Biochemist: This site on a bacterial polyketide cyclase mixes oily side chains, which gain from being buried, with acidic ones, which are costly to pull out of water. How does a nanobody accommodate both?

The target is: MMQVQHVSRYIHRSPSEVQAFAANPANLPQWAAGLAGSEVTRDGERWLATAPFGRVSIRFCADNPFGVMDHDVELEDGTLFHNPMRVVPNGEGSELTFTLFRQADMSDEQFAADRQAVENDLETLKALLEGPAATSES

The starting binder is: EVQLVESGGGLVQPGGSLRLSCTASGMISNINIMGWYRQAPGNQRELAATITSAGTTNYADSVKGRFTISRDKNTVYLQMNSLKPEDTAVYYCHLKRIAGLSVADDYWGQGTQVTVSS

In silico complex, binder last:
């Protein structure tokens, strides 16, 4: 069993609007700081990005009406990791959640830094979606 | 907490070689970028070379063909060949940790001086 933190943000947009934007891999460079400045291009059912930390492929879960935005990231050496992400209704808006798992031997300070980084990205995503230019076309 | 311990700097004649090393102590994420930045007097700190945890390298144009970055787990090496006076700078080890698709944090070494002079 691994320690887990669910990092969440309220977004004053419908769950379908949030899912349409956040689950579109072309939008990732706008809010995911690790992909800032990267080009993201479609390659069949996966998306390729050239980030400062290397080339990655990104595969989102199948299109669904349940607010599931889980995706896998694969590095060039075949290292694979999974990012669980969900959106659910919350009043007139949405609650978006990223599930962060603590890796073995990670210090408390490192895990807190990981949480803060995810919080910062979700805050950027919130700002984009609540702004006048937030549109998503898949 | 991650600490970066650098070594290998020094004084060398033009055309010479140096090998820098940097070891990251502490836990680092599965996805990270280690590398070397340099800062000459009066200039901004600039990228020299990076290597990801997956082994993908990136080089500034000014060092391509002369510098080679390599990595063994948490230790990164910079082999600097055919050194020029323009390579004189403080060389900083850098580690950037990635969480999900976010930048979790980054760490800098204290720097090691490289001086290329006859």
């Amino acid at each position: 069993m691994m320690q887990v933190q669910h990092v969440s943000r309220y977004i004053h947009r419908s769950p379908s609007e949030v899912q349409a934007f956040a689950a579109n891999p072309a939008n990732l460079p706008q809010w995911a700081a690790g992909l800032a400045g990267s080009e993201v291009t479609r390659d069949g059912e996966r998306w390729l990005a050239t980030a400062p930390f290397g080339r990655v492929s990104i595969r989102f879960c199948a299109d669904n009406p349940f607010g599931v935005m889980d995706h896998d990231v694969e590095l060039e050496d075949g290292t694979l990791f999974h990012n669980p992400m969900r959106v659910v209704p919350n009043g007139e808006g949405s609650e978006l959640t990223f599930t962060l798992f603590r890796q073995a031997d990670m210090s408390d300070e490192q895990f807190a830094a990981d949480r803060q980084a995810v919080e910062n990205d979700l805050e950027t995503l919130k700002a984009l979606l609540e702004g006048p230019a937030a549109t998503s076309e898949s | 907490e991650v600490q970066l311990v650098e070594s290998g700097g020094g004084l060398v004649q033009p055309g010479g070689s140096l090998r820098l090393s940097c070891t990251a102590s502490g836990m680092i994420s599965n996805i990270n970028i280690m590398g070397w930045y340099r800062q000459a007097p009066g200039n901004q700190r600039e990228l020299a070379a990076t290597i990801t945890s997956a082994g993908t390298t990136n080089y500034a144009d000014s060092v391509k063909g002369r510098f080679t970055i390599s990595r063994d787990k948490n230790t990164v090496y910079l082999q600097m060949n055919s050194l020029k006076p323009e390579d004189t700078a403080v060389y900083y080890c850098h580690l950037k940790r990635i969480a999900g698709l976010s930048v979790a944090d980054d760490y800098w070494g204290q720097g090691t001086q490289v001086t290329v002079s006859s």

Structural biologist: The structures are computed, so every effect on binding is a prediction, not a measurement. Numbering runs sequentially along each chain, without an antibody scheme. The starting binder cannot be placed on the target with confidence.

Biochemist: Then its Asp105, in CDR3, has no known partner. Is Asp105→Phe worth synthesizing for tighter binding?

Structural biologist: No, it is predicted to bind worse, so Asp stays. The placement remains uncertain, leaving no contacts to explain why.

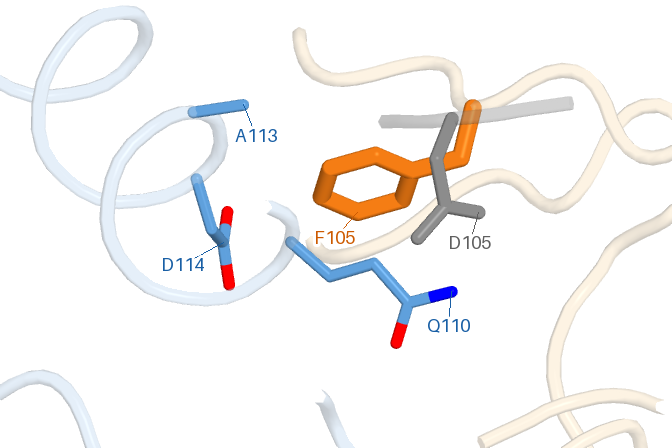
Binder Asp105→Phe near target Gln110, Ala113 and Asp114, with the old binder overlaid on the new pose, the old side chain gray, the new orange and target residues blue. Here and below, any dashes link polar atoms that lie close in one sampled model; a bond that most other predictions lack is treated as absent in the text.

Biochemist: Binder Ala99, also in CDR3, has no defined contacts either. Is binding lost with Ala99→Val?

Structural biologist: No, predicted binding is gained, and this becomes the best design so far. The binder now takes a credible position, with Val99 against target Asp114. The branched side chain may fill space that alanine leaves empty.

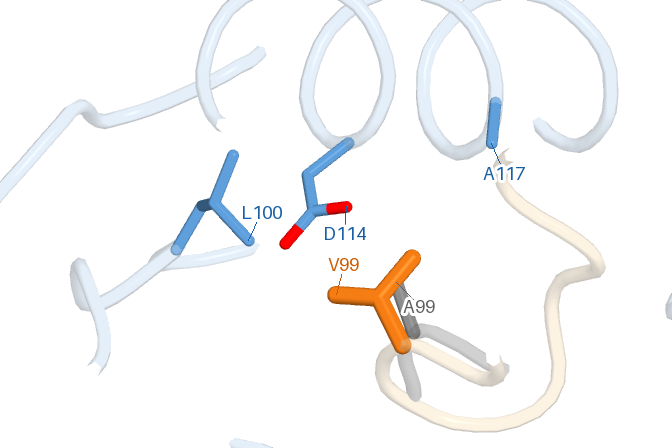
Binder Ala99→Val beside target Leu100, Asp114 and Ala117.

Biochemist: In CDR1, Asn30 makes a backbone hydrogen bond to target Gln103. Could Asn30→Ser boost affinity?

Structural biologist: No, predicted binding stays level, and Asn is retained. Ser30 finds no lasting partner, and binder Ala54 leaves target Leu75, so those contacts seem dispensable here.

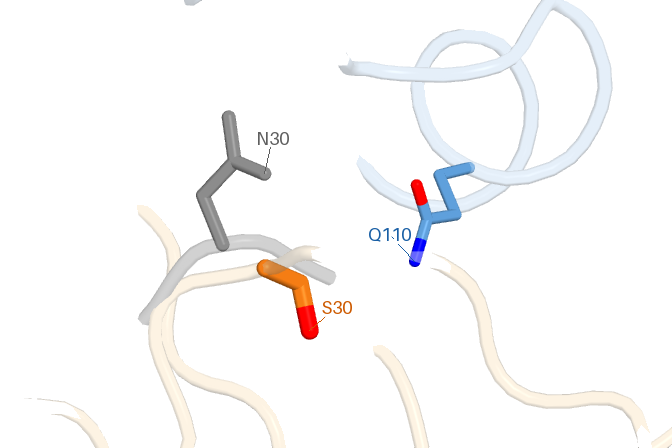
Binder Asn30→Ser near target Gln110, with the old binder overlaid on the new pose.

Biochemist: Met27 in CDR1 lies against target Asp105, Met106 and Gln110, with a backbone hydrogen bond to the last. Is Met27→Leu harmful or helpful?

Structural biologist: Neither; it is modelled as roughly neutral, and Met stays. Leucine keeps only the backbone bond, suggesting that methionine's packing adds little.

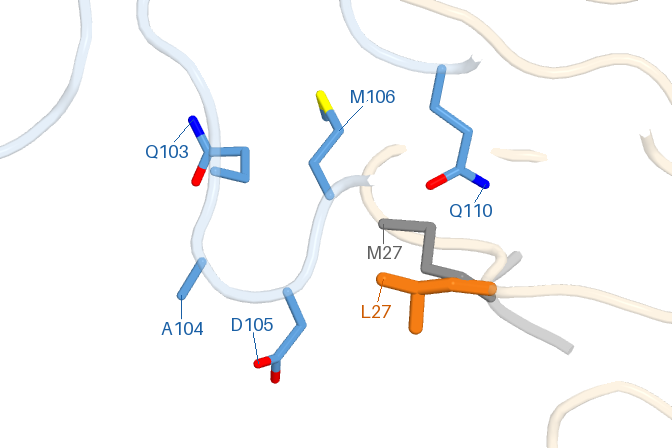
Binder Met27→Leu beside target Asp105, Met106 and Gln110.

Biochemist: Ile98 in CDR3 touches target Phe53. Does Ile98→Val improve recognition?

Structural biologist: No, predicted recognition is unaffected, so Ile remains. Valine still reaches the ring, which may be why losing one carbon is tolerated.

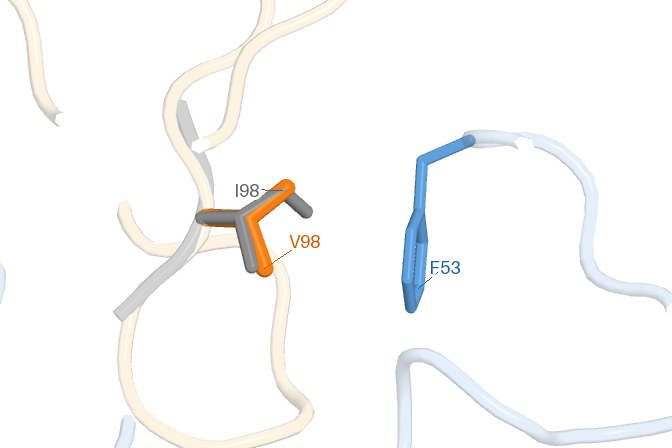
Binder Ile98→Val beside target Phe53.

Biochemist: Thr50 in CDR2 has no consistent target contact. Is Thr50→Phe worth making?

Structural biologist: Probably not; computed binding looks unchanged, and Thr stays. The ring meets target Pro52, but an added contact need not bring a net gain.

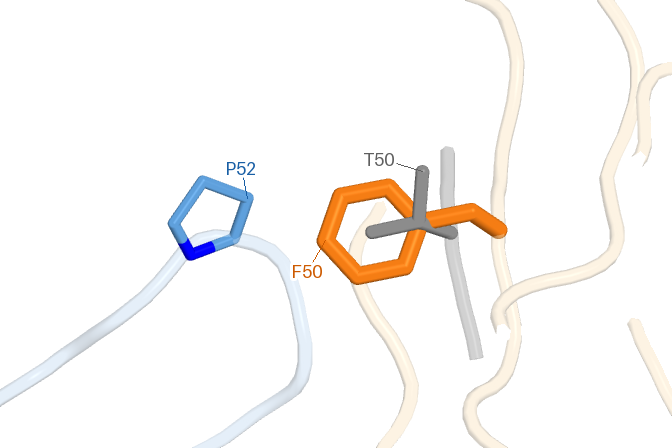
Binder Thr50→Phe beside target Pro52.

Biochemist: Lys96 in CDR3 also lacks a regular partner. Is binding lost with Lys96→Tyr?

Structural biologist: No, it improves in the prediction, and Tyr96 joins Val99 in the best design so far. Tyrosine rests against target Pro52 and Phe53, whose nonpolar rings probably suit it better than a charged chain. That apparently outweighs binder Arg97 losing its packing and hydrogen bond with target Gln110.

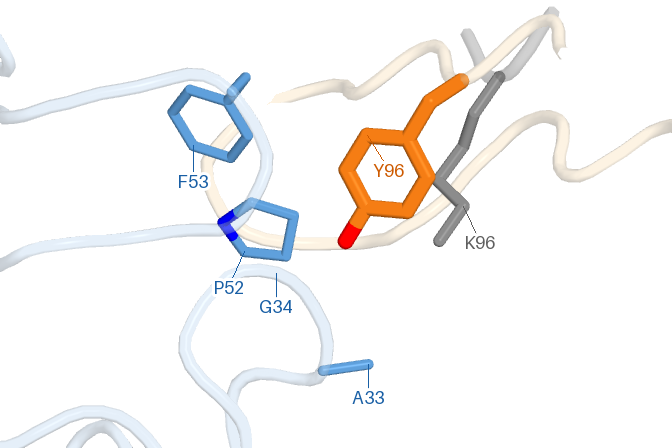
Binder Lys96→Tyr beside target Pro52 and Phe53.

Biochemist: Val103 in CDR3 sits against target Ala33. Could Val103→Leu strengthen binding?

Structural biologist: No, it is expected to reduce binding sharply, so Val stays. The complex can no longer be modelled reliably. Perhaps the longer side chain does not fit.

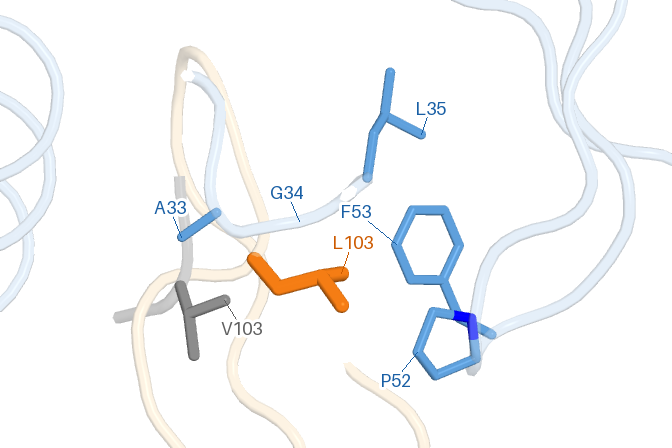
Binder Val103→Leu overlaid on the earlier pose, near target Ala33, Gly34 and Leu35.

Biochemist: Binder Met27 now only grazes target Gln110. Does Met27→Arg harm or help the complex?

Structural biologist: It is predicted to harm it, and Met remains. Arg27 makes a backbone hydrogen bond to target Gln110, as leucine does, so the contacts don't explain the decline.

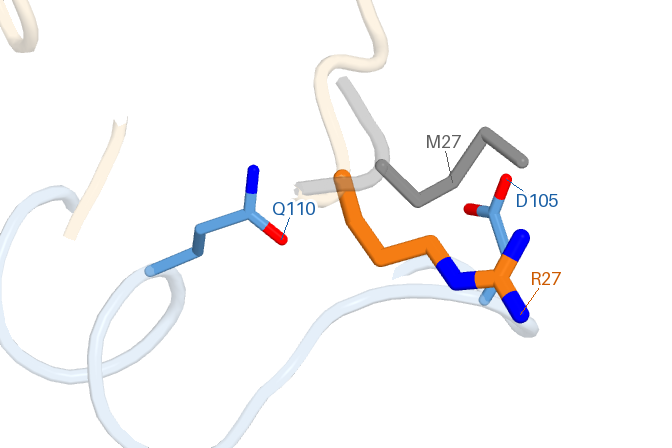
Binder Met27→Arg near target Asp105 and Gln110.

Biochemist: Returning to the binder's contact with target Ala33, does Val103→Phe improve recognition?

Structural biologist: No, predicted recognition worsens greatly, and Val is kept. Again no trustworthy arrangement emerges. Both larger replacements fare badly, which suggests limited room.

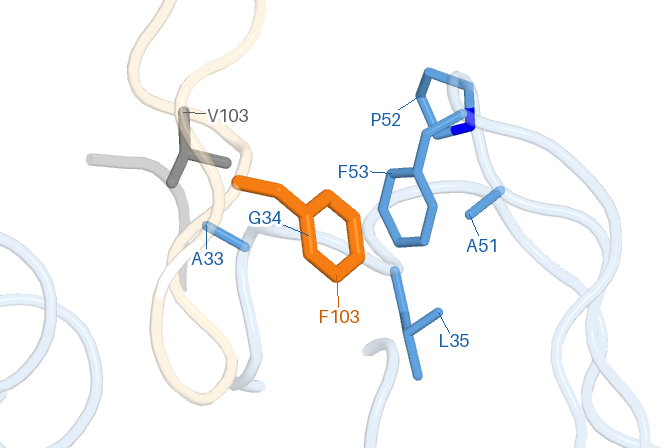
Binder Val103→Phe overlaid on the earlier pose, near target Ala33, Pro52 and Phe53.

Biochemist: Binder Ile98 still leans on target Phe53. Is Ile98→Phe worth synthesizing?

Structural biologist: No, it is expected to bind worse, so Ile stays. The ring touches target Gly34, Phe53 and Leu75, and contacts appear elsewhere, but binder Ile31 loses target Leu75 and binder Val103 loses target Ala33. The bulk may disturb neighbouring packing.

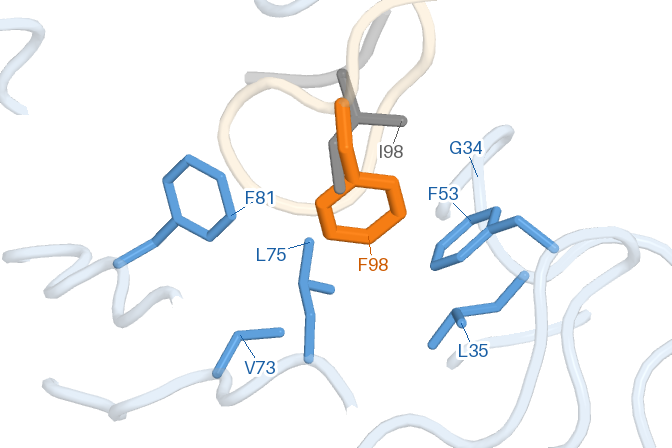
Binder Ile98→Phe among target Gly34, Phe53 and Leu75.

Biochemist: Binder Val99 lies against target Asp114. Is binding lost with Val99→Lys?

Structural biologist: Yes, predicted binding declines steeply, and Val remains. A salt bridge might seem possible, but the binder has no dependable placement. A long, charged chain may not fit where valine does.

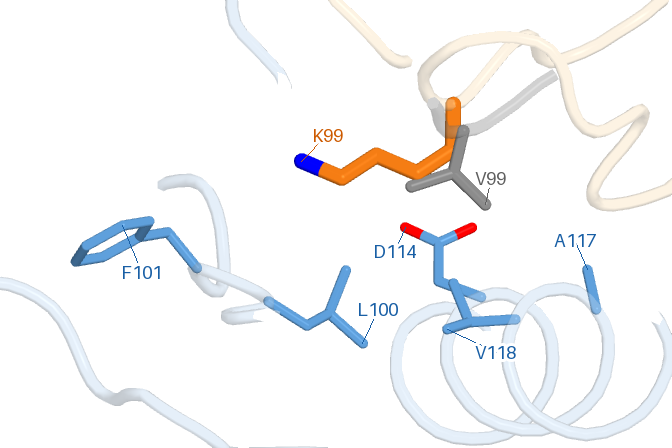
Binder Val99→Lys near target Leu100, Asp114 and Val118.

Biochemist: Ile33 in CDR1 contacts target Phe53. Could Ile33→Leu boost affinity?

Structural biologist: Yes, the predicted boost is large, making this the best design so far. Leucine reaches both target Pro52 and Phe53. Binder Asn32 also meets that phenylalanine, while binder Ser53 and the Met27 backbone gain hydrogen bonds to target Asp77 and Ser107, respectively. Binder Ile31 gives up target Leu75 and Phe81. Moving the branch point probably lets the loops settle better overall.

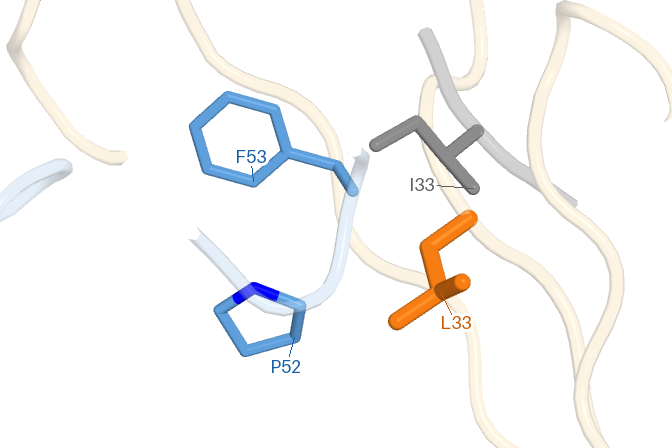
Binder Ile33→Leu beside target Pro52 and Phe53.

Biochemist: Binder Ile98 now nestles among target Phe53, Leu75 and Phe81. Is Ile98→Tyr harmful or helpful?

Structural biologist: Very harmful in the prediction, so Ile stays. Tyrosine touches target Gly34 and Phe53 but loses the other two, and binder Tyr96 parts from target Phe53. As with phenylalanine, a ring seems the wrong shape.

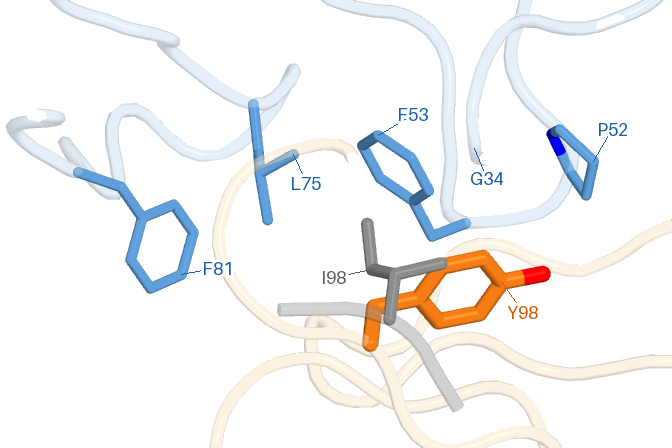
Binder Ile98→Tyr among target Gly34, Phe53, Leu75 and Phe81.

Biochemist: Ser102 in CDR3 touches target Ala117 and hydrogen-bonds to target Asp121. Does Ser102→Lys improve recognition?

Structural biologist: No, modelled recognition is far worse, and Ser is retained. The binder's position becomes uncertain. Lysine's charge complements aspartate, but its length probably cannot reproduce the close fit of a small hydroxyl.

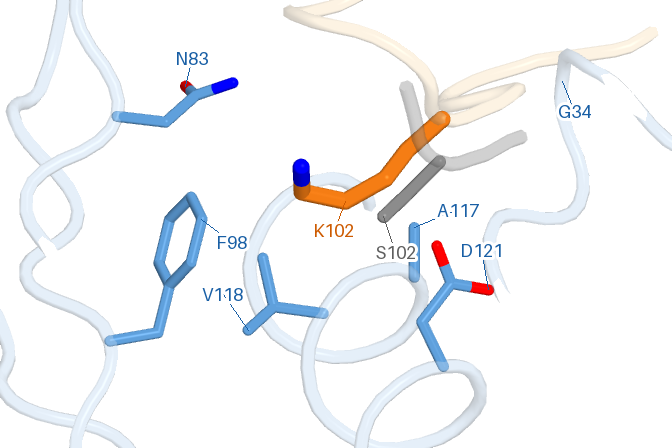
Binder Ser102→Lys near target Ala117, Val118 and Asp121.

Biochemist: With binder Val99 still against target Asp114, is Val99→Thr worth making?

Structural biologist: Probably not; predicted binding is about the same, so Val stays. Threonine keeps the contact and adds a hydrogen bond to that aspartate, perhaps only repaying the cost of shedding water. Their shared branched shape seems to matter most.

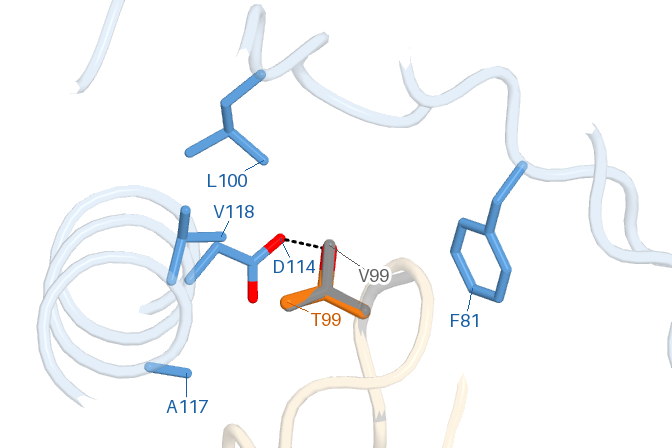
Binder Val99→Thr beside target Leu100, Asp114 and Ala117.

Biochemist: Gly100 in CDR3 just brushes target Val73, Phe81 and Asn83. Is binding lost with Gly100→Tyr?

Structural biologist: Yes, computed binding falls greatly, and Gly is kept. Tyrosine reaches target Phe81, Asn83, Phe98, Leu100 and Val118, and hydrogen-bonds to the target's Phe101 backbone. But binder Ile98 loses target Phe81, and binder Met27 its bond to target Ser107. Accommodating the ring may strain a loop that relies on glycine's size or flexibility.

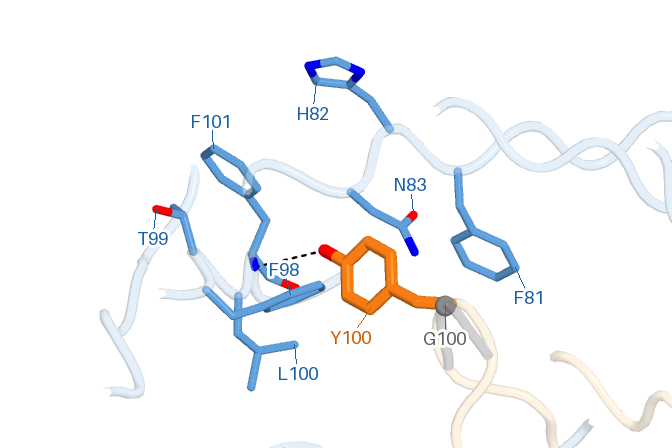
Binder Gly100→Tyr among target Phe81, Asn83, Phe98, Leu100 and Phe101.

Biochemist: Could Ile98→Glu boost binding where the binder's isoleucine meets target Phe53, Leu75 and Phe81?

Structural biologist: No, it is predicted to weaken binding greatly, so Ile remains. Glutamate only skims target Phe81, and the binder shifts. Despite new contacts elsewhere, its Asn32, Leu33 and Met27 lose target Phe53, Pro52 and Ser107, respectively. Burying a carboxylate in this oily patch is probably too costly.

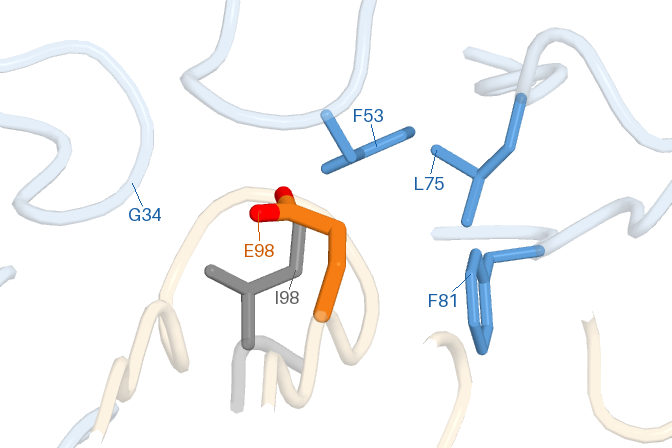
Binder Ile98→Glu near target Phe53, Leu75 and Phe81.

Biochemist: Which design is best overall?

Structural biologist: The one carrying Ala99→Val, Lys96→Tyr and Ile33→Leu. It has a confidently modelled interface and is predicted to bind far better than the start.

Its sequence is: EVQLVESGGGLVQPGGSLRLSCTASGMISNINLMGWYRQAPGNQRELAATITSAGTTNYADSVKGRFTISRDKNTVYLQMNSLKPEDTAVYYCHLYRIVGLSVADDYWGQGTQVTVSS

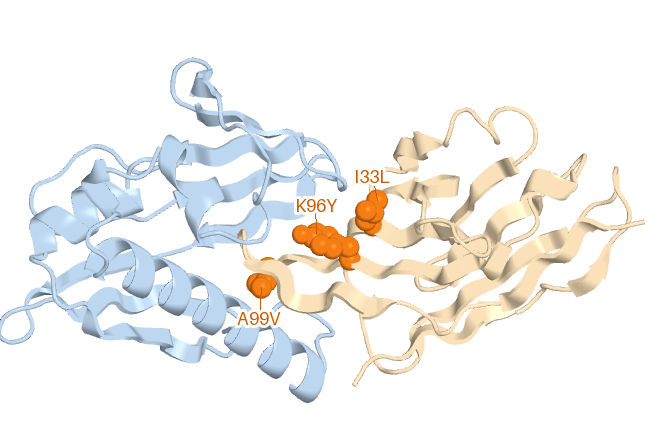
The whole final complex, with the target pale blue, the binder pale orange and side chains that differ from the start as orange spheres.

Biochemist: What does this target want from a binder?

Structural biologist: The predictions favor well-fitted nonpolar packing around target Pro52 and Phe53: leucine at binder position 33, tyrosine at 96 and a branched aliphatic residue at 98, where isoleucine also reaches target Leu75 and Phe81. Further along CDR3, they favor valine or threonine at 99, glycine at 100, serine at 102 facing target Asp121, and valine at 103 against target Ala33.

In the modelled complex, binder Leu101 also contacts target Leu28, Leu35 and Val73, binder Arg97 forms a salt bridge with target Asp114, and binder Ser53 hydrogen-bonds to target Asp77, though no change tests these directly.

On the binder, the predictions disfavor rings or an acid at 98, bulky replacements at 100 and 103, arginine at 27, and lysine at 99 or 102 despite the nearby aspartates. They favor a side chain that fits and preserves its neighbours' packing over one that simply touches more of the target.